The target is a Streptomyces killer toxin-like beta/gamma crystallin domain-containing protein from Kitasatospora, and the sequence used may represent just one domain. The binding site lies along an exposed strand, a second nearby strand and their adjoining loops.

Target sequence: MAATVGSALLLTAPASHAATSGGSAGSCQTFSTSNSIGASEVTACPLADGSYQVTGYLDNYLPFGGLDGPYWAQVDIKAGTTRVGLSTSMSQYNVPVTRTTFDRTVSLPSQPTSITVWQPWR

Starting design, a 75-residue minibinder: MREKLLKLLKEKGFKEVPDKRYPSIYRYVDSKGNEVKYDSYDNEYYAYEKGDIIVVPDDATEAEIKFLIKIVKKL

Predicted starting complex, target first:
Amino acid sequence: MAATVGSALLLTAPASHAATSGGSAGSCQTFSTSNSIGASEVTACPLADGSYQVTGYLDNYLPFGGLDGPYWAQVDIKAGTTRVGLSTSMSQYNVPVTRTTFDRTVSLPSQPTSITVWQPWR
Amino acid sequence: MREKLLKLLKEKGFKEVPDKRYPSIYRYVDSKGNEVKYDSYDNEYYAYEKGDIIVVPDDATEAEIKFLIKIVKKL
């Protein structure tokens, strides 16, 4: 089930896909969420300059809207009261789940606390 | 509070500029063209960094407001 993706098992596993490019400055945190709009798992690793390396995916469960065109899902990461959009995923014709992956840096004002998957542009 | 961010924006050289397209949106622009917008419907300040939207509510901490200004001025 999608709810078990990115469970705490990754916290102790050997680094088969760990984002250990030699730049991590502390412990990584992993967040996951799932709802009717989509699902996401994000690993955020602090870097020496105070930014974060964020890796993960966003699954879009929304249908293609026919004449209305695609529907979008977005994943945000939250730190304090600040939220930052990490990625969007656009539904596609005859594709039940559209996945976007990302591996990039983001600036946050503090340690992240959660992620949210929601539907922008409705 | 919106007043707190507006004070910091003014201190950092931002001025409100007209935007007739969206009456709930206020634009604040510095002399180099850096921009922060305020959404008065949702009571949030926002800006873009490398295509990502960064959103800070108007009741955010001073540290979060300063973070937004730092990112927008590319410091």
């Amino acid at each position: 089930m999608a709810a078990t993706v990115g469970s705490a098992l990754l916290l102790t596993a050997p680094a088969s896909h760990a984002a250990t490019s030699g730049g991590s400055a502390g412990s990584c945190q992993t967040f996951s969420t799932s709802n009717s709009i989509g699902a996401s798992e994000v690993t955020a690793c602090p870097l020496a300059d105070g930014s974060y390396q964020v890796t993960g995916y966003l699954d879009n469960y929304l249908p293609f809207g026919g004449l209305d065109g695609p529907y979008w899902a977005q994943v945000d990461i939250k730190a304090g009261t600040t939220r930052v959009g990490l990625s969007t995923s656009m539904s596609q014709y005859n594709v039940p789940v559209t996945r976007t992956t990302f591996d990039r840096t983001v600036s946050l004002p503090s340690q992240p606390t959660s992620i949210t998957v929601w539907q922008p542009w409705r | 509070m919106r007043e707190k961010l507006l004070k910091l924006l003014k201190e950092k050289g931002f001025k409100e500029v007209p935007d007739k397209r969206y009456p709930s949106i206020y634009r604040y622009v510095d002399s180099k063209g850096n921009e922060v917008k305020y959404d008065s419907y949702d009571n949030e300040y926002y800006a873009y960094e490398k295509g990502d939207i960064i959103v800070v509510p108007d009741d955010a901490t001073e540290a979060e407001i300063k973070f937004l200004i730092k990112i927008v001025k590319k410091l």

All structures and binding outcomes here come from computation, and none has been measured.

Initially, the binder's fifth strand pairs with the target, forming backbone hydrogen bonds from Ile53 to target Gly85 and from Val55 to target Arg83. Binder Glu44 and Asp52 form salt bridges with target Arg83 and Arg104, respectively, while the second helix contributes Glu64 and Phe67. Each candidate introduces mutations into the current lead, the best binder so far, beginning with this design.

## Candidate 1

The model suggests that glutamate 49 to proline with proline 57 to phenylalanine greatly loosens binding. In the lead, Glu49 only grazes target Ser107, and Pro57 rests against target Thr81. No reliable complex emerges, so new contacts cannot be read. Proline may disrupt the fourth strand, or phenylalanine may crowd the target's loop.

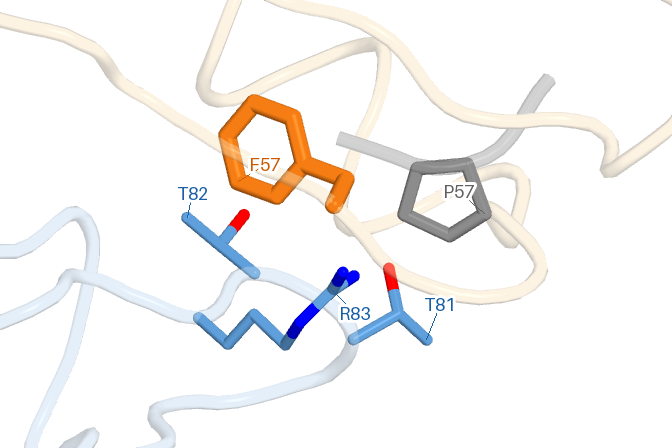
Proline 57 to phenylalanine, overlaid on the earlier pose near target Thr81, Thr82 and Arg83, with the old side chain gray, the new one orange and target residues blue. Only one of the repeated predictions is pictured each time, with dashes for its possible hydrogen bonds; some don't hold up in repeat predictions, and the text doesn't count them.

## Candidate 2

For glutamate 64 to aspartate with isoleucine 71 to valine, the predicted change in binding is a large decrease. Glu64 hydrogen-bonds to the backbone and side chains of target Thr81 and Thr82, whereas helical Ile71 just brushes target Ser107. The candidate's placement is uncertain. Aspartate keeps the charge but is one carbon shorter, perhaps too short to reach the threonines.

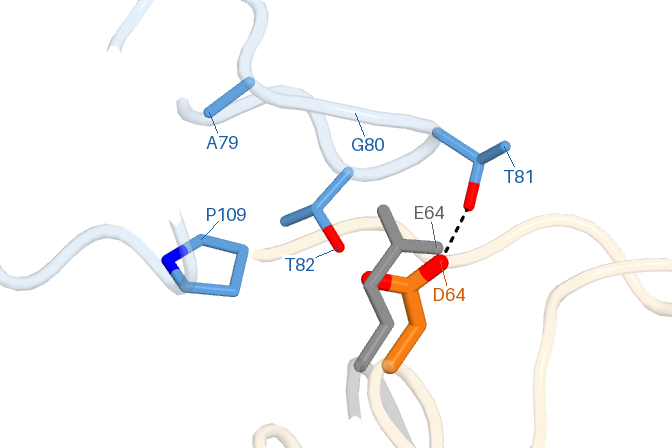
Glutamate 64 to aspartate, with target Thr81, Thr82 and Pro109.

## Candidate 3

In the computation, isoleucine 53 to phenylalanine with glutamate 64 to threonine appears to compromise binding severely. No dependable pose is found. Ile53 bonds to target Gly85 through its backbone, which phenylalanine could also do. Threonine, lacking glutamate's reach and charge, seems the likelier cause.

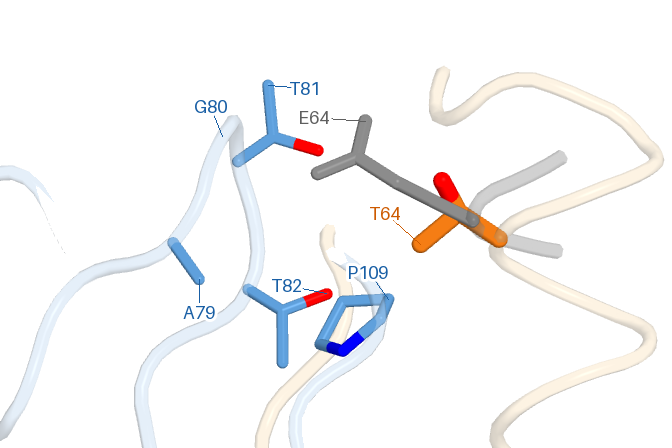
Glutamate 64 to threonine, near target Thr81 and Thr82.

## Candidate 4

Modeling suggests that isoleucine 54 to methionine with glutamate 64 to leucine loosens binding greatly. The model cannot settle on a complex. Flexible methionine might fit less snugly than Ile54 against target Val84, and leucine's side chain cannot hydrogen-bond to the target's threonines. Either could matter.

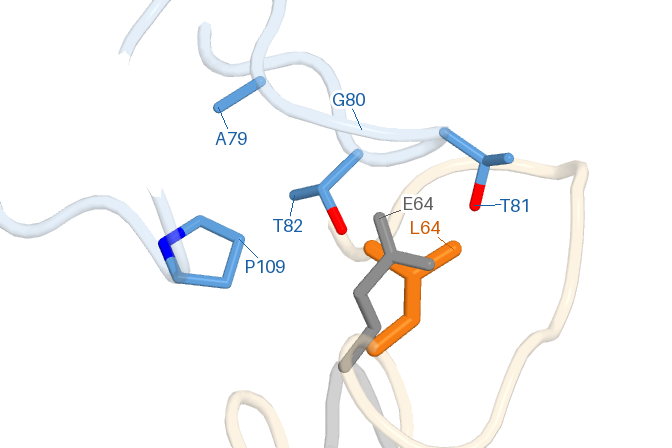
Glutamate 64 to leucine, overlaid on the earlier pose beside target Thr81 and Thr82.

## Candidate 5

For isoleucine 53 to lysine with alanine 63 to glutamate, the computed effect is an increase in binding. Lys53 keeps the backbone bond to target Gly85, and helical position 63 has no lasting target contact before or after. Elsewhere, binder Glu49 gains a hydrogen bond to target Ser107, which may reflect better seating. Both mutations enter the current lead, though neither can be credited alone.

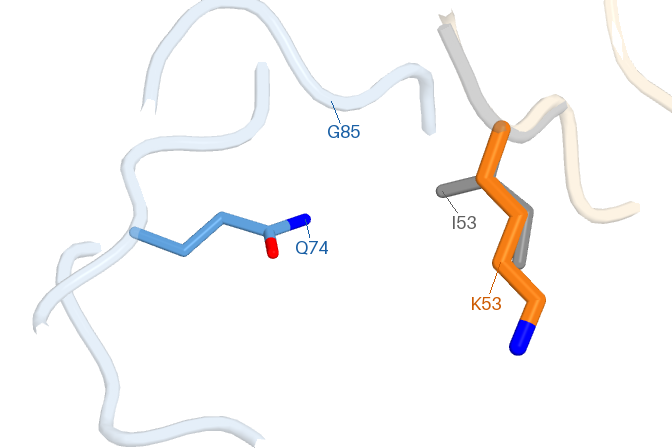
Isoleucine 53 to lysine, with target Gln74 and Gly85.

## Candidate 6

Proline 57 to leucine with phenylalanine 67 to isoleucine appears, in the model, to weaken binding sharply. Pro57 lies against target Thr81, and Phe67 covers target Ser107, Leu108 and Pro109. The candidate has no trustworthy pose. Isoleucine is hydrophobic but lacks a broad, flat ring, and leucine gives up proline's backbone rigidity.

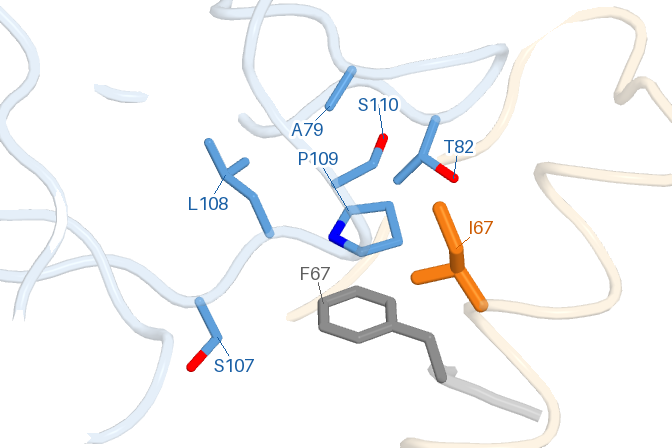
Phenylalanine 67 to isoleucine, overlaid on the earlier pose near target Ser107, Leu108 and Pro109.

## Candidate 7

The prediction suggests that glutamate 62 to aspartate with glutamate 64 to aspartate makes binding much looser. No reliable complex forms. Glu62 has no persistent target contact, while Glu64 bonds to both target threonines and lies against target Gly80, Thr81 and Pro109. Suspicion therefore falls on shortening residue 64, although aspartates may also destabilize the helix.

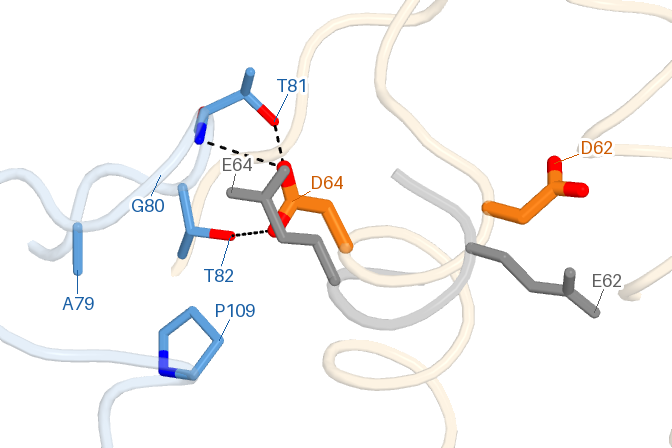
Glutamates 62 and 64 to aspartate, with target Gly80, Thr81, Thr82 and Pro109.

## Candidate 8

For glutamate 64 to glutamine with phenylalanine 67 to methionine, the expected change is a large fall in binding. The pose is unresolved. Glutamine keeps the length to reach the target's threonines but loses the charge, and methionine removes the ring covering target Pro109. The two effects cannot be separated.

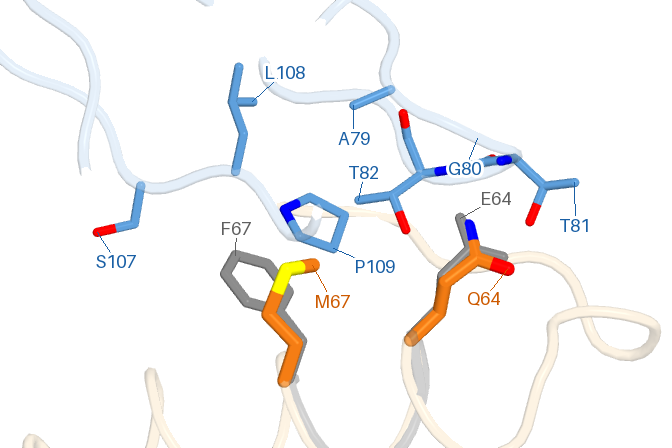
Glutamate 64 to glutamine and phenylalanine 67 to methionine, overlaid on the earlier pose near target Thr81, Thr82 and Pro109.

## Candidate 9

By the calculation, valine 55 to proline with phenylalanine 67 to isoleucine appears to impair binding heavily. No convincing pose remains. Val55 packs against target Arg83 and pairs with its backbone. Proline has no amide hydrogen to donate, so it may break that pairing, while isoleucine again removes the aromatic ring.

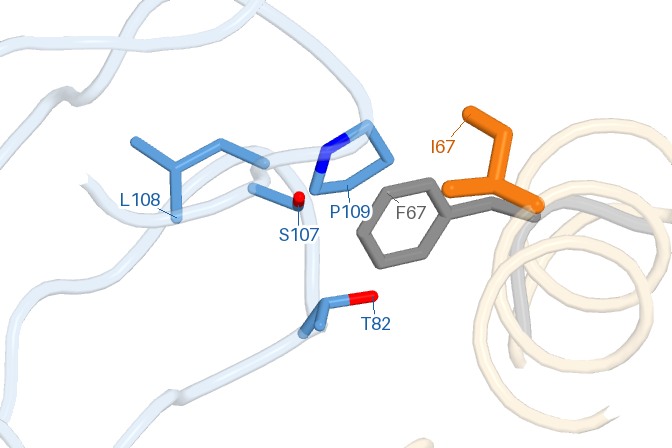
Phenylalanine 67 to isoleucine, overlaid on the earlier pose beside target Thr82, Ser107, Leu108 and Pro109.

## Candidate 10

The modeled complex suggests that lysine 53 to histidine with isoleucine 71 to alanine greatly loosens binding. His53 retains the bond to target Gly85, but Ala71 loses isoleucine's packing against target Ser107. Binder Glu49 also loses its bond to that serine, while Phe67 gains contact with target Thr82. A poorer fit around the serine may contribute, though it hardly explains so large a drop.

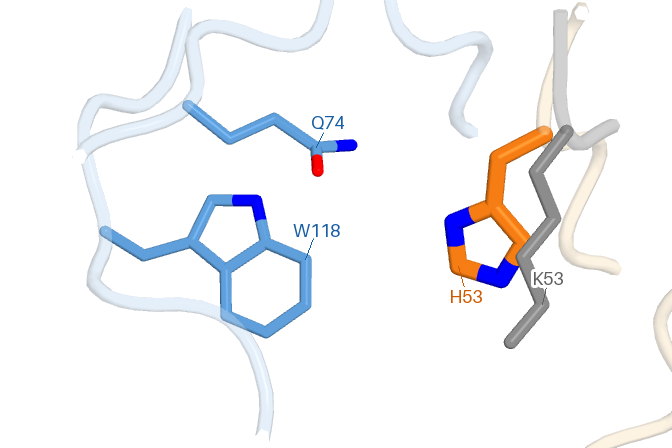
Lysine 53 to histidine, with target Gln74 and Trp118.

## Candidate 11

For aspartate 42 to glutamate with tyrosine 46 to glutamate, predicted binding increases. Neither loop position 42 nor strand position 46 steadily touches the target, before or after, and binder Ile71 stops packing against target Ser107. The contacts do not explain the gain, although added negative charge might suit this arginine-rich site. Both mutations join the current lead.

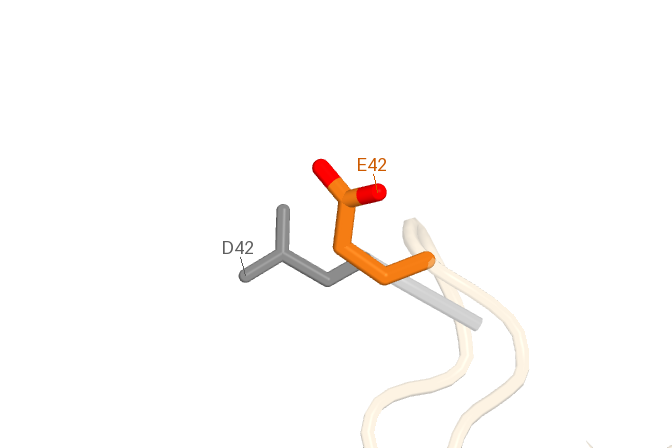
Aspartate 42 to glutamate, with no target residue close enough to show.

## Candidate 12

In the model, glutamate 44 to lysine with valine 55 to lysine appears to damage binding severely. Both original residues engage target Arg83, Glu44 by a salt bridge and Val55 by packing and backbone pairing. The candidate cannot be placed reliably. Lysines beside this arginine plausibly turn attraction into repulsion.

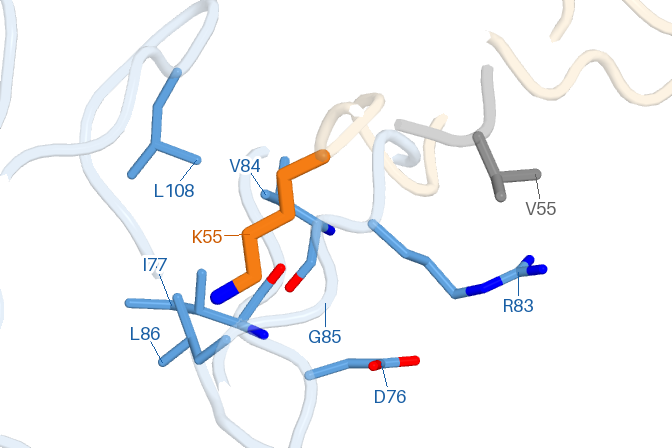
Valine 55 to lysine, overlaid on the earlier pose near target Arg83, Val84 and Gly85.

## Candidate 13

Modeling suggests that glutamate 63 to lysine with phenylalanine 67 to arginine loosens binding considerably. No dependable complex results. Glu63 has no lasting target contact, so the likelier problem is replacing Phe67's ring with a charged group against nonpolar target Leu108 and Pro109. The added positive charge may also hurt.

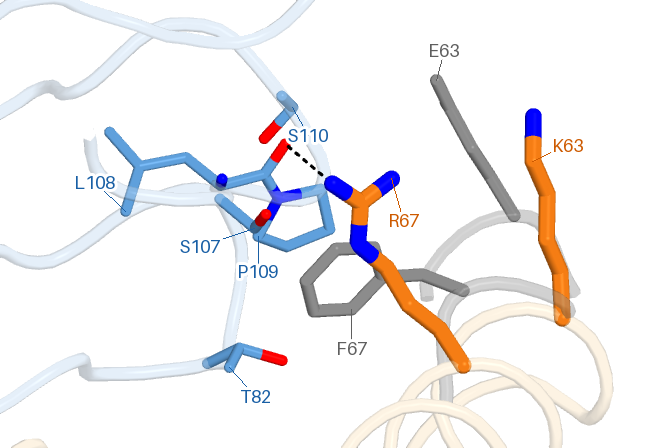
Phenylalanine 67 to arginine and glutamate 63 to lysine, with target Ser107, Leu108 and Pro109.

## Candidate 14

For lysine 53 to isoleucine with glutamate 64 to aspartate, the computed effect is a large decrease in binding. The pose is again uncertain. Isoleucine already supported the bond to target Gly85 in the starting design, which points toward Asp64 falling short of the target's threonines.

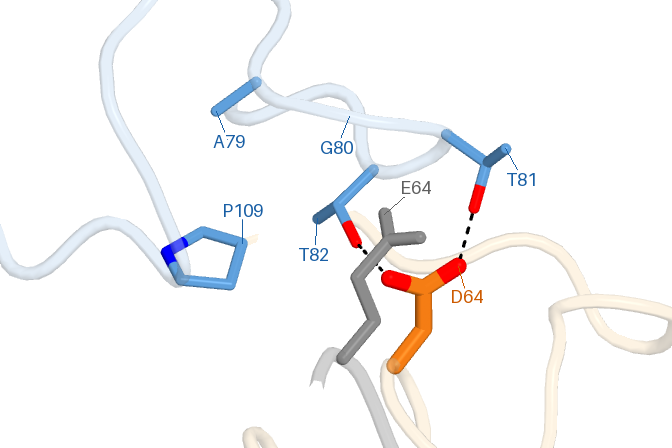
Glutamate 64 to aspartate, beside target Gly80, Thr81 and Thr82.

## Candidate 15

According to the prediction, glutamate 49 to proline with glutamate 64 to glycine appears to compromise binding greatly. No credible pose is found. The mutations remove the side chains that hydrogen-bond to target Ser107 and to target Thr81 and Thr82. Proline in a strand and glycine in a helix may also unsettle the fold.

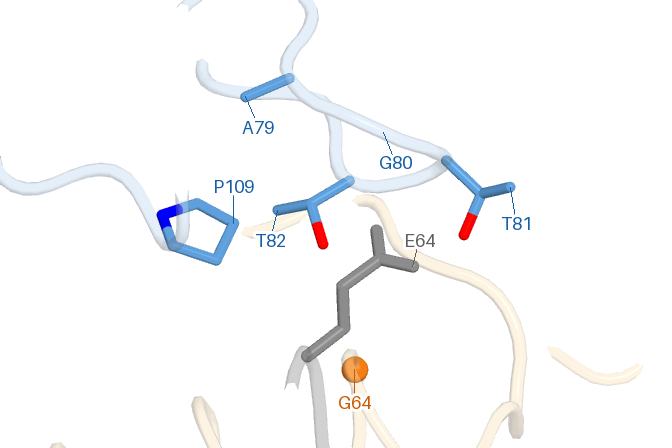
Glutamate 64 to glycine, overlaid on the earlier pose near target Thr81 and Thr82.

## Candidate 16

The modeled complex suggests that aspartate 30 to asparagine with lysine 50 to asparagine tightens binding. Strand position 30 and loop position 50 lack steady target contacts both before and after. Elsewhere, binder Tyr22 and Ile25 now pack against target Arg122, although binder Lys37 also approaches that like charge. The broader interface may explain the gain, but how the mutations produce it is unclear. Both pass into the current lead.

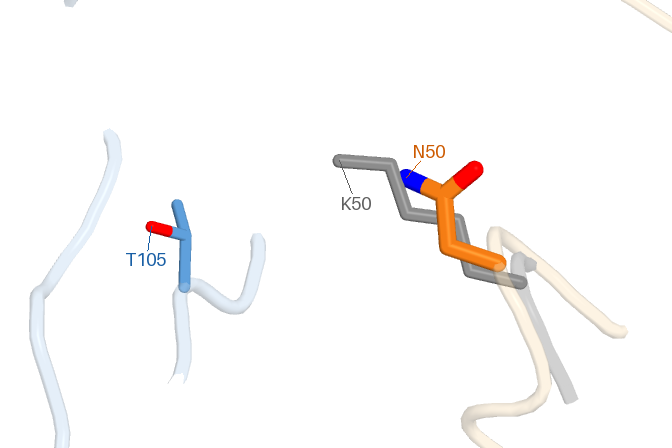
Lysine 50 to asparagine, near target Thr105.

## Candidate 17

For lysine 53 to proline with phenylalanine 67 to tyrosine, predicted binding is essentially unchanged. Pro53 keeps a backbone bond to target Gly85, presumably through its carbonyl, adds packing there and removes a positive charge near target Arg122. Tyr67 preserves the ring's contacts, adds target Thr82 and hydrogen-bonds to the backbone of target Ser107. However, binder Tyr22, Ile25 and Lys37 no longer engage target Arg122, so gains and losses may cancel. The current lead stays.

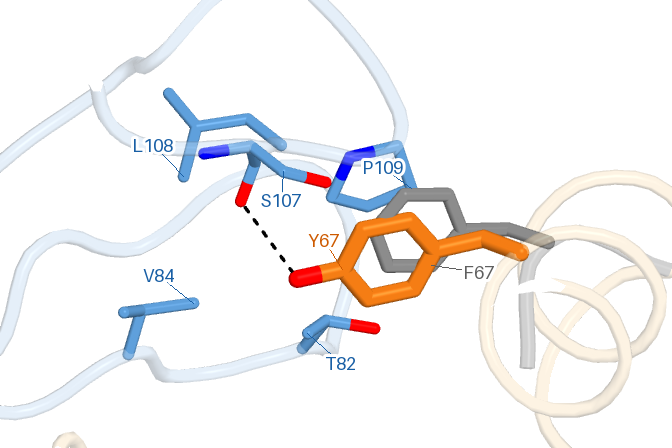
Phenylalanine 67 to tyrosine, with target Thr82, Ser107, Leu108 and Pro109.

## Candidate 18

In the computation, aspartate 52 to glutamate with glutamate 64 to glutamine appears to weaken binding sharply. No reliable complex emerges. Lengthening Asp52 could misalign its salt bridge with target Arg104. Glutamine replaces one of Glu64's accepting oxygens with a donor group, which may suit the target's threonines poorly.

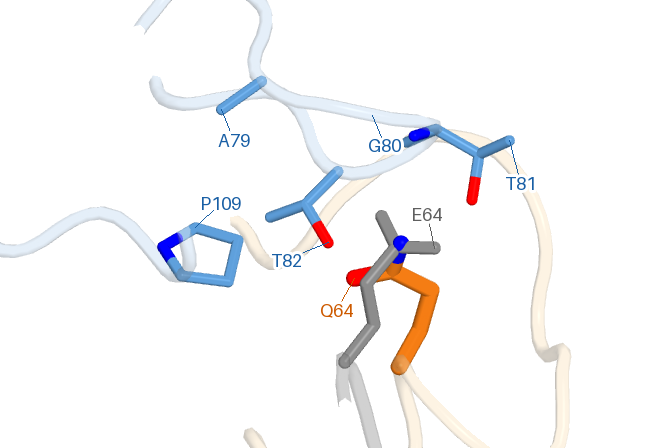
Glutamate 64 to glutamine, overlaid on the earlier pose beside target Thr81 and Thr82.

## What the target asks of a binder

The best design is candidate 16, which has a confidently modeled interface and is predicted to bind far better than the start. It carries Asn30, Glu42, Glu46, Asn50, Lys53 and Glu63.

Final sequence: MREKLLKLLKEKGFKEVPDKRYPSIYRYVNSKGNEVKYDSYENEYEAYENGDKIVVPDDATEEEIKFLIKIVKKL

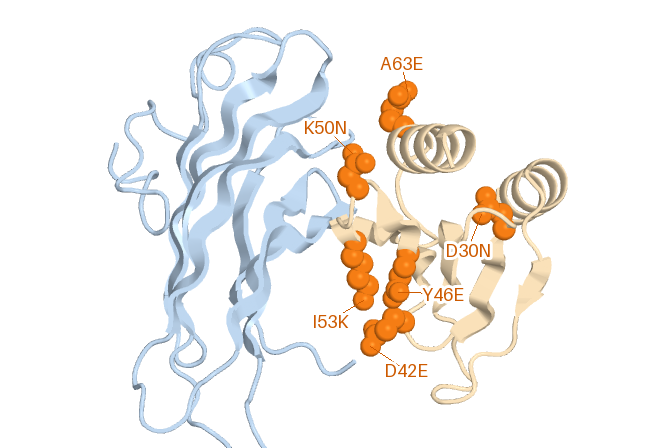
The final complex, with the target pale blue, the binder pale orange and side chains that differ from the start as orange spheres.

The predictions favor a binder strand paired with target Arg83 and Gly85, with compact nonpolar residues at positions 54 to 57 against target Thr81 through Val84. Position 53 bonds through its backbone and accommodates several side chains.

On the helix, they favor glutamate at 64, whose length and charge seem matched to target Thr81 and Thr82. Every candidate replacing it loses a reliable pose, though always alongside another mutation. Position 67 appears to need an aromatic ring, phenylalanine or tyrosine, over target Ser107 through Pro109.

Around this core, the favored design offers acids to the target's arginines: Glu44 to Arg83, Asp52 to Arg104, and Asp39 and Glu46 to Arg122. Binder Glu49 hydrogen-bonds to target Ser107, while Tyr22 and Ile25 pack against target Arg122, with Tyr22 also reaching target Trp121.

The predictions argue against shortening or neutralizing Glu64, removing the ring at 67, placing proline at 49 or 55, and putting positive charge beside target Arg83. The modeled gains come from keeping the core contacts while changing side chains around them.